An arginine sits midway along a helical stretch of proteasome subunit alpha from the Asgard group, surrounded by a mix of polar and hydrophobic side chains. This surface is the target for a 65-residue minibinder and a ranked series of its variants. Every gain, loss or tie described here is a computed estimate, as is every structure, and none is a measurement.

Target sequence: MLGPQSMGYDRSPLMYSPEGRIIQTEYARESVRRGSIAIGIKSKHGVVLAGLLRVVDLNEPDLKIHKISDTMQAIFAGVAADGRVLISRARLEAEIFKLTYSVPMDVRGLAIKIGDYVQVFTQQGGLRPFGVGMLFGGIDETGPSLQFVDPGGGVVSCKAKAMGEGDSEAIAYLKEKYSDELTTDEMIQIAKEAIHKAARDIELTDDSIAIEIMPYKA

Starting binder sequence: MKKLTRAEAKRLLKLIYLAQNNLGGFGEDYFSEEDIENFDELDDDELEVLQERLYAAADRFFNGR

Here is the predicted structure of the unmutated complex.
Amino acid sequence: MLGPQSMGYDRSPLMYSPEGRIIQTEYARESVRRGSIAIGIKSKHGVVLAGLLRVVDLNEPDLKIHKISDTMQAIFAGVAADGRVLISRARLEAEIFKLTYSVPMDVRGLAIKIGDYVQVFTQQGGLRPFGVGMLFGGIDETGPSLQFVDPGGGVVSCKAKAMGEGDSEAIAYLKEKYSDELTTDEMIQIAKEAIHKAARDIELTDDSIAIEIMPYKA
Amino acid sequence: MKKLTRAEAKRLLKLIYLAQNNLGGFGEDYFSEEDIENFDELDDDELEVLQERLYAAADRFFNGR
């Protein structure tokens, strides 16, 4: 299926395909980059998820960090409706796994299941990709785990990840400060500072940052 | 399929209910708010029937139906 010719985005002679898959995937990645900043950090001591709560005028803030199971949480950046779809699916996947096998689902296994589902929407004409990047964090038999799922369905094991508006500034800071020895308190402070770097000149309120900690005792 | 405890069945019911309400691709409403509200009043035979419905809904959800 060809993309909408009336949108003006298709004026470039460098558009590669009438199927539109590359163009649609890049639009989905742009949706992620325009989302509210989301951060994940893992060390041998645990996992921290953190994100910016954007409060607009008279709106109430949406939940930024989502419980998936007793052992996993998730955060996303991008199109909120797409994120809610993937959160609902992730919760069900984790629950069915636990009911089937009598053990909690591992973080990477869940991320792969979600990535496979997302990939379907990049391969079929008439479907658009999910406009969201997902970070799944938790503790499983491998210890602390942080997994990123991109709009194309790719899954990447991460030590730290930033996605959303200002992610370049946040990831630069994370690269500077990261160590696998970081305590949970250190990871919290680094995540907060990375969010401040992403926000730069934007005024933050006292409750602008959501944080969830999943500690690990070896 | 494994037999669900009442707590497990209630949790799965809530998860499927939320999934059907959040997903345009799920296709059909398997459960209503009433199913959740009346859960604690189910007898054992009714719970067994509900368990089969829960697994059928989950299967259709993951297998694209």

That arginine is the target's R89, and the binder faces the surface around it mainly with helices 1 and 3. All mutations are in the binder. Each design is made from, and compared with, the baseline, meaning the best design so far.

Does predicted binding survive K2->A intact? Yes, it is about the same. The lysine, in the binder's opening loop, rests against the target's L99, while alanine only grazes it. That contact appears to contribute little, and the starting design remains the baseline.

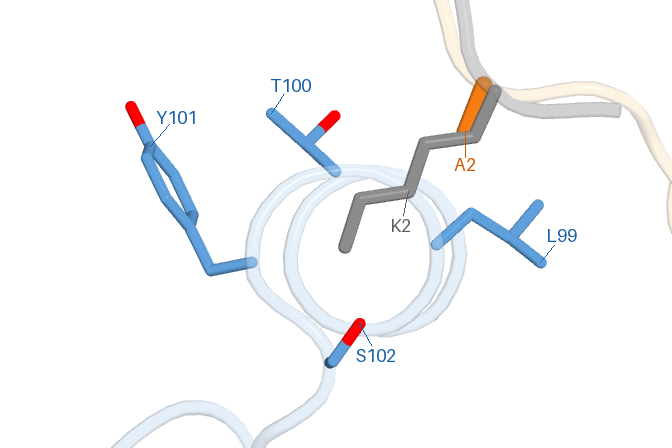
K2->A near target L99 and S102, with the old side chain gray, the new one orange and target residues blue. Throughout, dashed lines are the polar contacts of just the one model drawn; the discussion ignores those that don't recur across predictions.

Is predicted binding worse or better with A19->Y? Far better. The alanine on helix 1 hardly reaches the target's S88, whereas tyrosine lies against target S88, R89 and L92 and hydrogen-bonds to R89 and Y117. Binder N22 also gains contacts with target R84 and V85, although binder L23 and F61 lose some packing. The larger side chain probably fills space that alanine leaves empty. Y19 is carried forward.

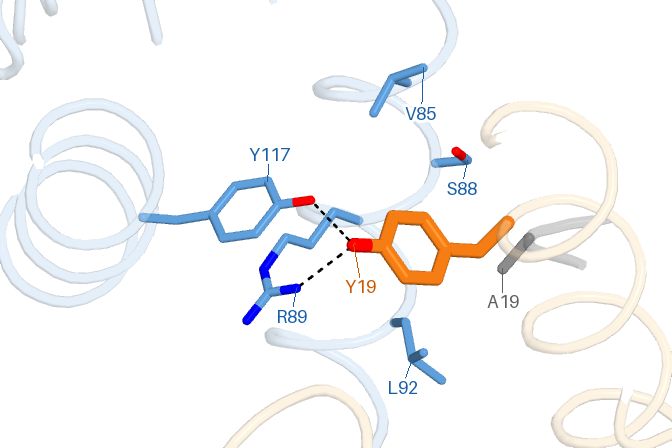
A19->Y among target S88, R89, L92 and Y117.

Would you expect L15->K to loosen the binder's hold? Yes, the predicted hold loosens sharply. The leucine on helix 1 nestles against target R91 and E95, and with lysine the binder cannot be placed reliably. Leucine may suit the nonpolar stems of those charged residues, but there are no trustworthy new contacts to confirm this.

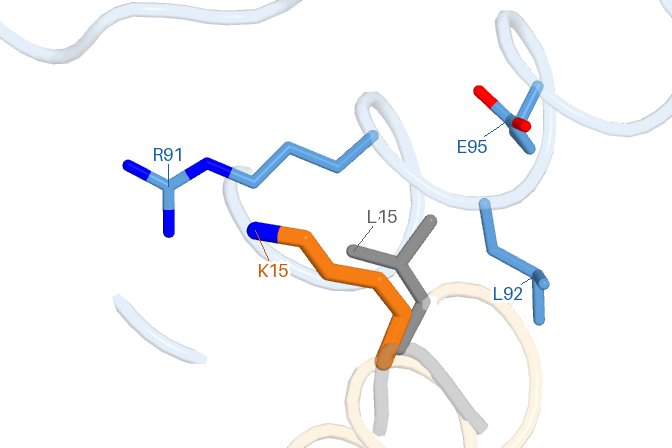
L15->K, laid onto the earlier design's pose, beside target R91, L92 and E95.

Does the L12->E design bind less well than the baseline? Yes, far less well in the prediction. The leucine, also on helix 1, touches the target's I96. With glutamate, the binder adopts a different pose, in which the new side chain forms a salt bridge with target R34. A charge is probably unwelcome against hydrophobic I96, and the new ion pair does not rescue the design.

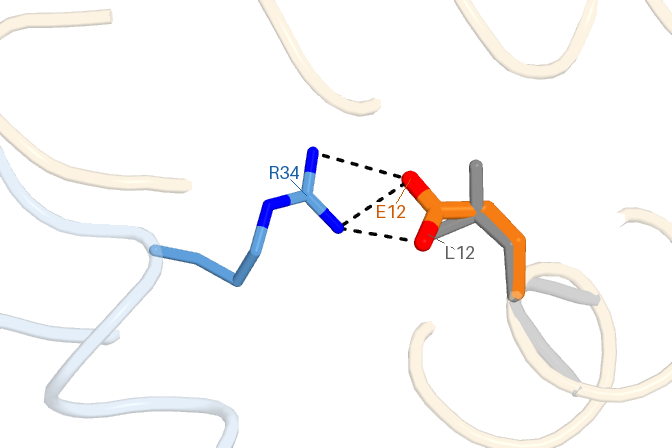
L12->E near target R34, with the old binder laid onto the new pose.

Does binding come through L15->R and F61->L intact? No, it is predicted to weaken greatly. In the baseline, L15 meets target R91 and E95, and F61 on helix 3 makes a backbone hydrogen bond to target R89. The new design has no dependable pose. Its result fits a dislike of positive charge at binder position 15, though either mutation could be responsible.

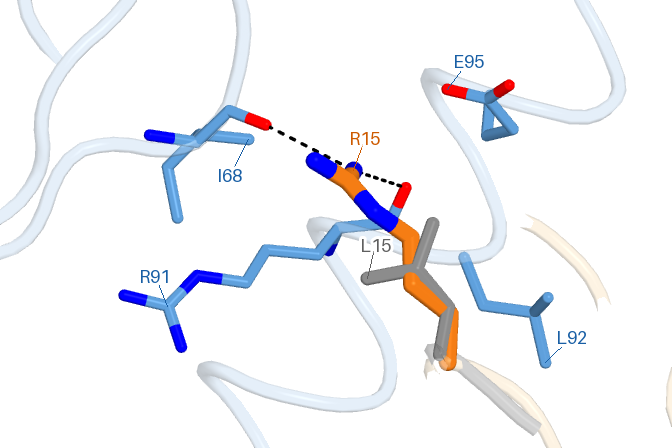
L15->R with target I68, R91, L92 and E95.

Is modelled binding worse or better with G27->I? Far worse. Neither residue at this loop position makes steady contact with the target, yet the pose shifts. Binder L4, L15 and I16 lose their respective contacts with target L99, R91 and L92, while binder R11 and L12 move against L99. Glycine can adopt backbone angles that are difficult for isoleucine, so it may help the loop position the helices.

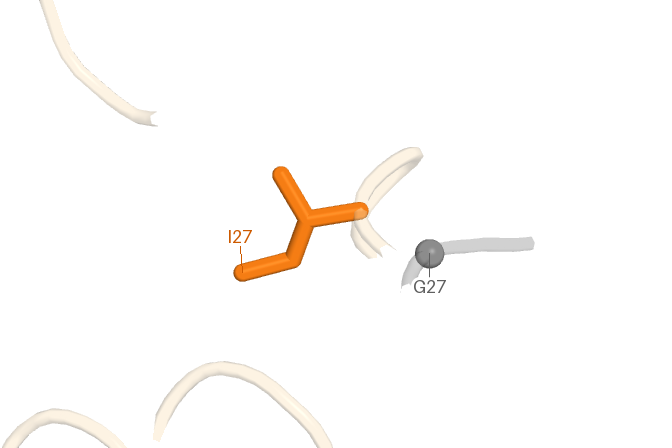
G27->I, with the old binder laid onto the new pose and no target residue close enough to draw.

Would you expect L18->E to loosen the hold on the target? No, the predicted hold tightens. The leucine on helix 1 only brushes target S88. Glutamate sits against that serine and forms a salt bridge with target R91, so the gain plausibly comes from giving an underused position a complementary charge. E18 joins Y19 in the baseline.

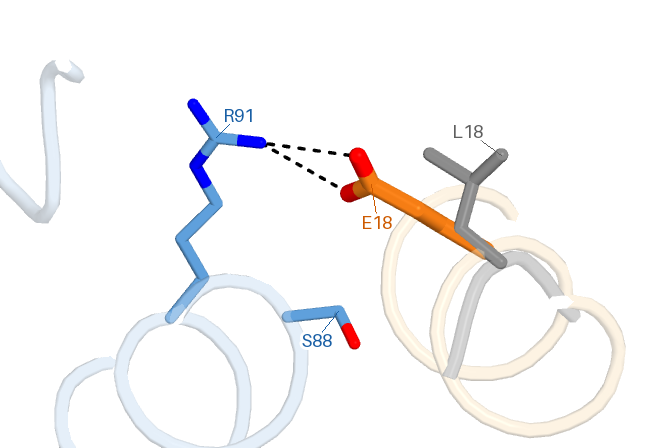
L18->E beside target S88 and R91.

Does the N22->F design bind less well than the baseline? Yes, its computed binding is much weaker. The asparagine on helix 1 touches target R84 and V85 and hydrogen-bonds to S88 and the backbone of R84. Phenylalanine contacts the same residues but cannot make those bonds. Despite small gains in contact elsewhere, this spot seems to need the polar amide.

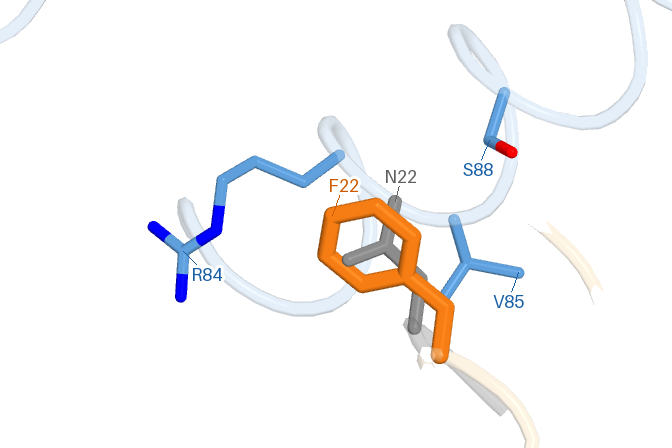
N22->F against target R84, V85 and S88.

Does predicted binding survive L15->E together with R65->E? No, it weakens. E15 forms a salt bridge with target R91 but gives up leucine's contact with E95, and binder E18 loses both its own bridge to R91 and its contact with S88. At the binder's tail, where R65 has no steady partner, E65 pairs with target R89 and touches Y117. Competition between E15 and E18 for the same arginine could explain the decline, but neither mutation is tested alone.

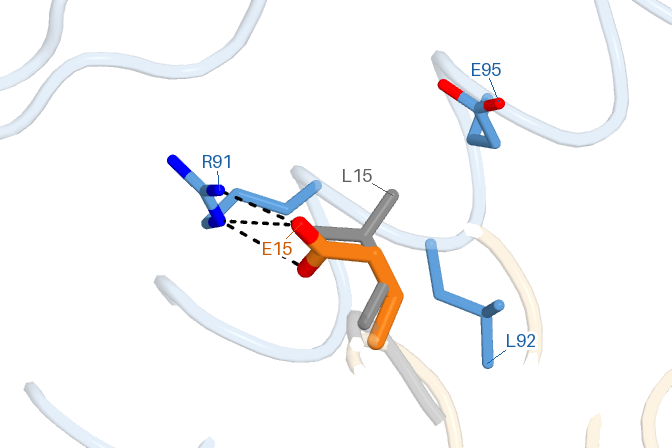
L15->E beside target R91, L92 and E95.

Is binding worse or better with Y19->L and F62->H? Neither; the prediction is about unchanged. L19 stays against target S88 and R89 without tyrosine's hydrogen bonds. On helix 3, H62 trades phenylalanine's packing against target R89, L92, E93 and I96 for a hydrogen bond to E93. Binder L15 and F61 now reach target L92, and binder L23 reaches V85, which may compensate. Tyrosine's bonds thus look dispensable in this combination, but the baseline keeps Y19 and F62.

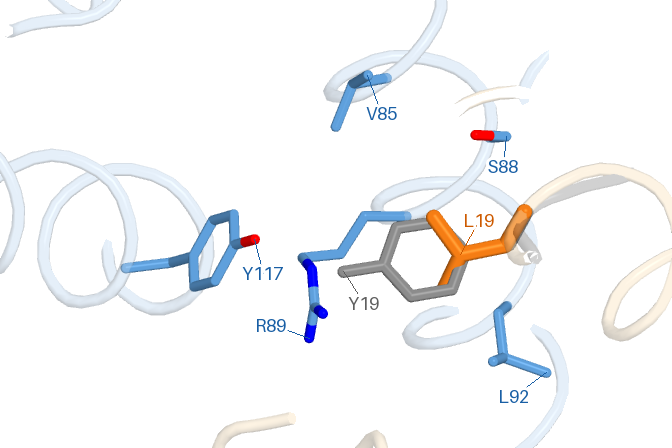
Y19->L among target S88, R89, L92 and Y117.

Would you expect R11->N and F62->L to loosen the binder's grip? No, together they are predicted to tighten it. On helix 1, N11 loses arginine's salt bridge with target E95 and scarcely reaches that residue. L62 keeps the packing against target R89, L92, E93 and I96 and adds a backbone hydrogen bond to R89, while binder Y19 slips off L92. Leucine may fit this patch more comfortably, but the credit belongs to the pair. Both mutations enter the baseline.

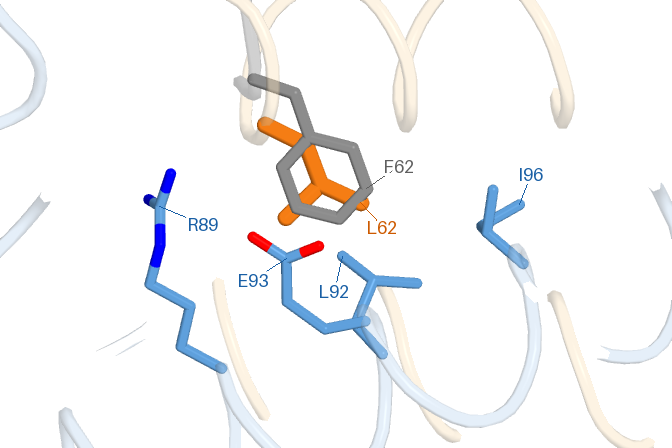
F62->L against target R89, L92, E93 and I96.

Does the design with F26->P and L62->Q bind less well than the baseline? Yes, less well by prediction. Loop position 26 has no steady target contact before or after. Q62 retains only I96 among leucine's target partners, and binder Y19 loses its hydrogen bond to target Y117. Reduced packing is a likely cause, although proline could also disturb the loop.

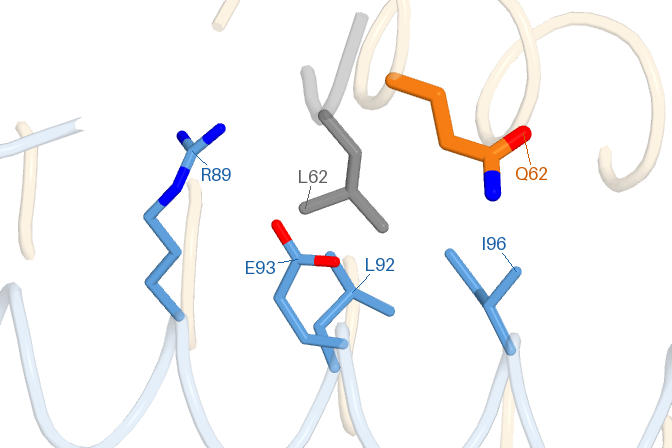
L62->Q with target R89, L92, E93 and I96.

Does binding survive Y55->H intact? No, it weakens in the model. The tyrosine on helix 3 leans on target I96, while histidine finds no steady partner. Binder L12 also moves from target I96 to L99, and binder F61 loses its backbone hydrogen bond to R89. The larger ring may help keep both helices seated around I96.

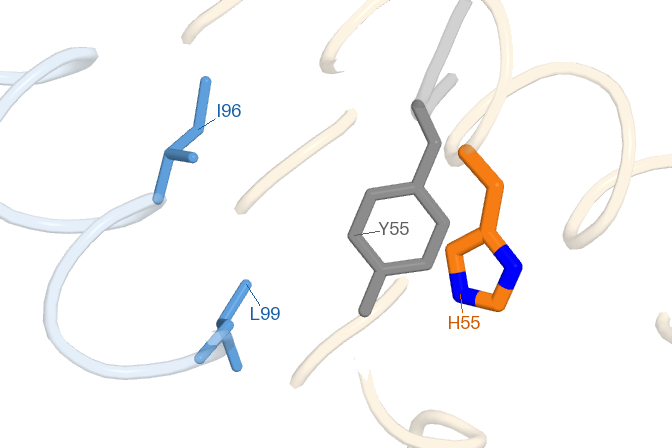
Y55->H near target I96 and L99.

Is predicted binding worse or better with L62->K? Worse. Like glutamine, lysine keeps contact with target I96 but loses R89, L92 and E93, and it forms no salt bridge with that glutamate. Binder F61 loses its backbone bond to R89 as well. This mutation stands alone, so it gives firmer support to the idea that a long polar side chain fits here less well than leucine.

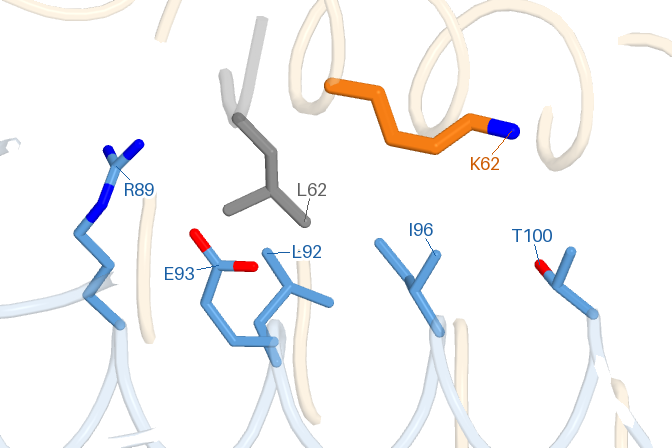
L62->K with target R89, L92, E93 and I96.

Would you expect N11->K to loosen the hold? No, the computed hold is essentially unchanged. Where asparagine only skims target E95, lysine lies along it and restores a salt bridge. That pairing seems to be worth little, perhaps because water competes well for both charges. The baseline keeps N11.

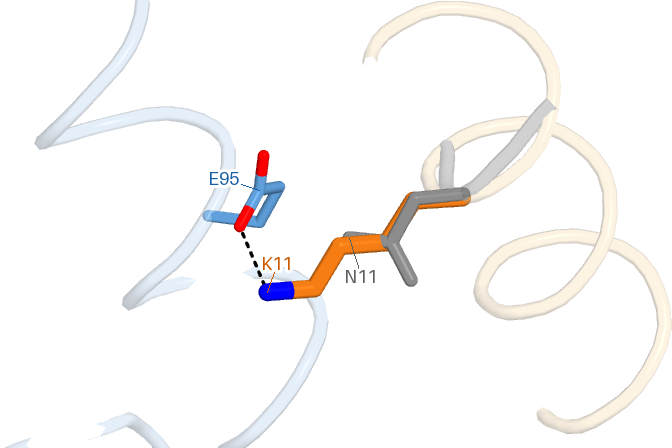
N11->K beside target E95.

Does the Y19->W design bind less well than the baseline? Yes, it is predicted to. Tryptophan spreads across target V85, S88, R89, L92 and Y117 but lacks tyrosine's hydrogen bonds to R89 and Y117. The earlier L19 design also lacks them and holds level, albeit with a second mutation, so the bulk or shape of tryptophan may matter as much as the missing bonds.

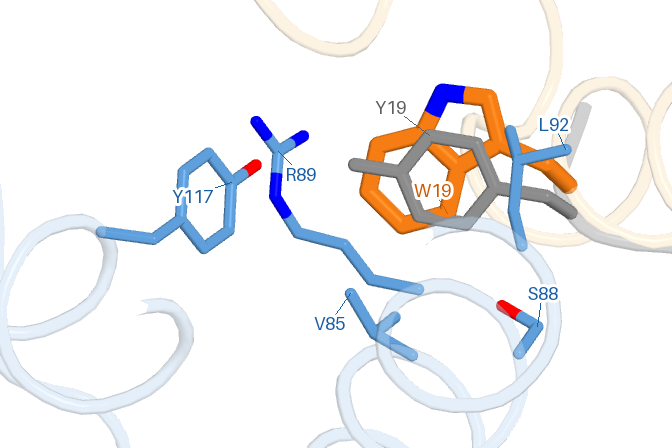
Y19->W among target V85, S88, R89, L92 and Y117.

Does binding withstand E8->I and Y19->Q? No, predicted binding falls steeply. Position 8 on helix 1 touches target L99 with either side chain. Q19 stays against target S88 and R89, exchanging tyrosine's hydrogen bonds for ones to S88 and the R89 backbone. Binder N22 meanwhile loses its own bond to S88 and its packing against R84. Glutamine may be competing with N22, though a cost from I8 cannot be excluded.

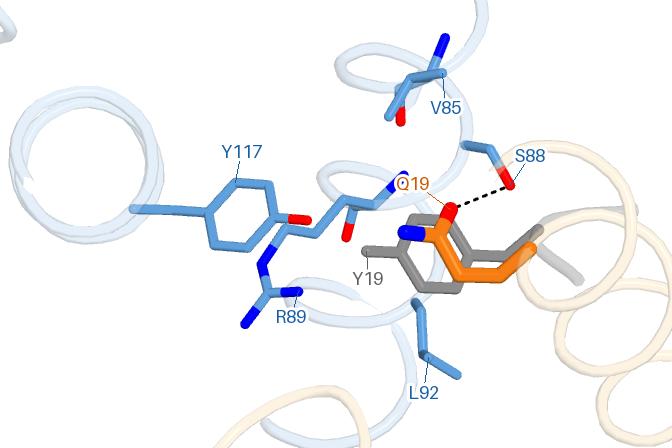
Y19->Q among target S88, R89, L92 and Y117.

The best design overall carries R11->N, L18->E, A19->Y and F62->L. It ranks far above the start in predicted binding, and its interface is modelled with confidence.

Final binder sequence: MKKLTRAEAKNLLKLIYEYQNNLGGFGEDYFSEEDIENFDELDDDELEVLQERLYAAADRFLNGR

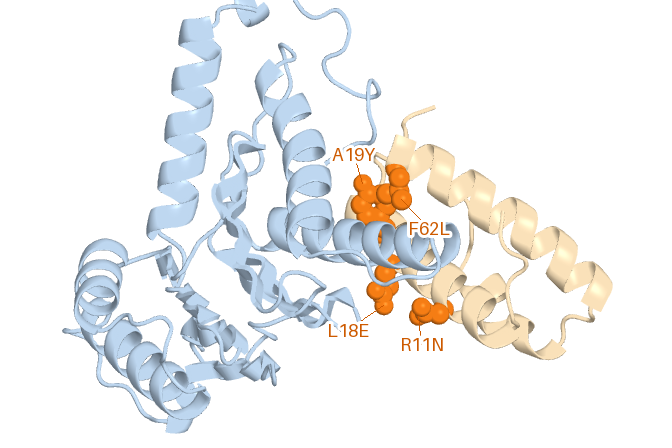
The final complex, with the target pale blue, the binder pale orange and the side chains that differ from the start as orange spheres.

Against this target, the predictions favor well-placed polar contacts from helix 1 alongside hydrophobic packing from helices 1 and 3. Binder position 19 does well with tyrosine, which covers target S88 and R89 and bonds to R89 and Y117. Leucine there holds level when paired with H62, while alanine and tryptophan fare worse, as does glutamine paired with I8. Position 22 favors asparagine, which bonds to target S88 and the R84 backbone, and position 18 favors glutamate facing target R91.

Toward target L92 and I96, the predictions favor leucine at binder positions 12, 15 and 62 and tyrosine at 55. Glycine is worth keeping at loop position 27, even without a target contact, while positions 2 and 11 appear tolerant. The changes to avoid are charges at 12 or 15, long polar side chains at 62, phenylalanine at 22 and isoleucine at 27. An added salt bridge or a broader contact does not by itself improve predicted binding, especially when it displaces interactions already in place.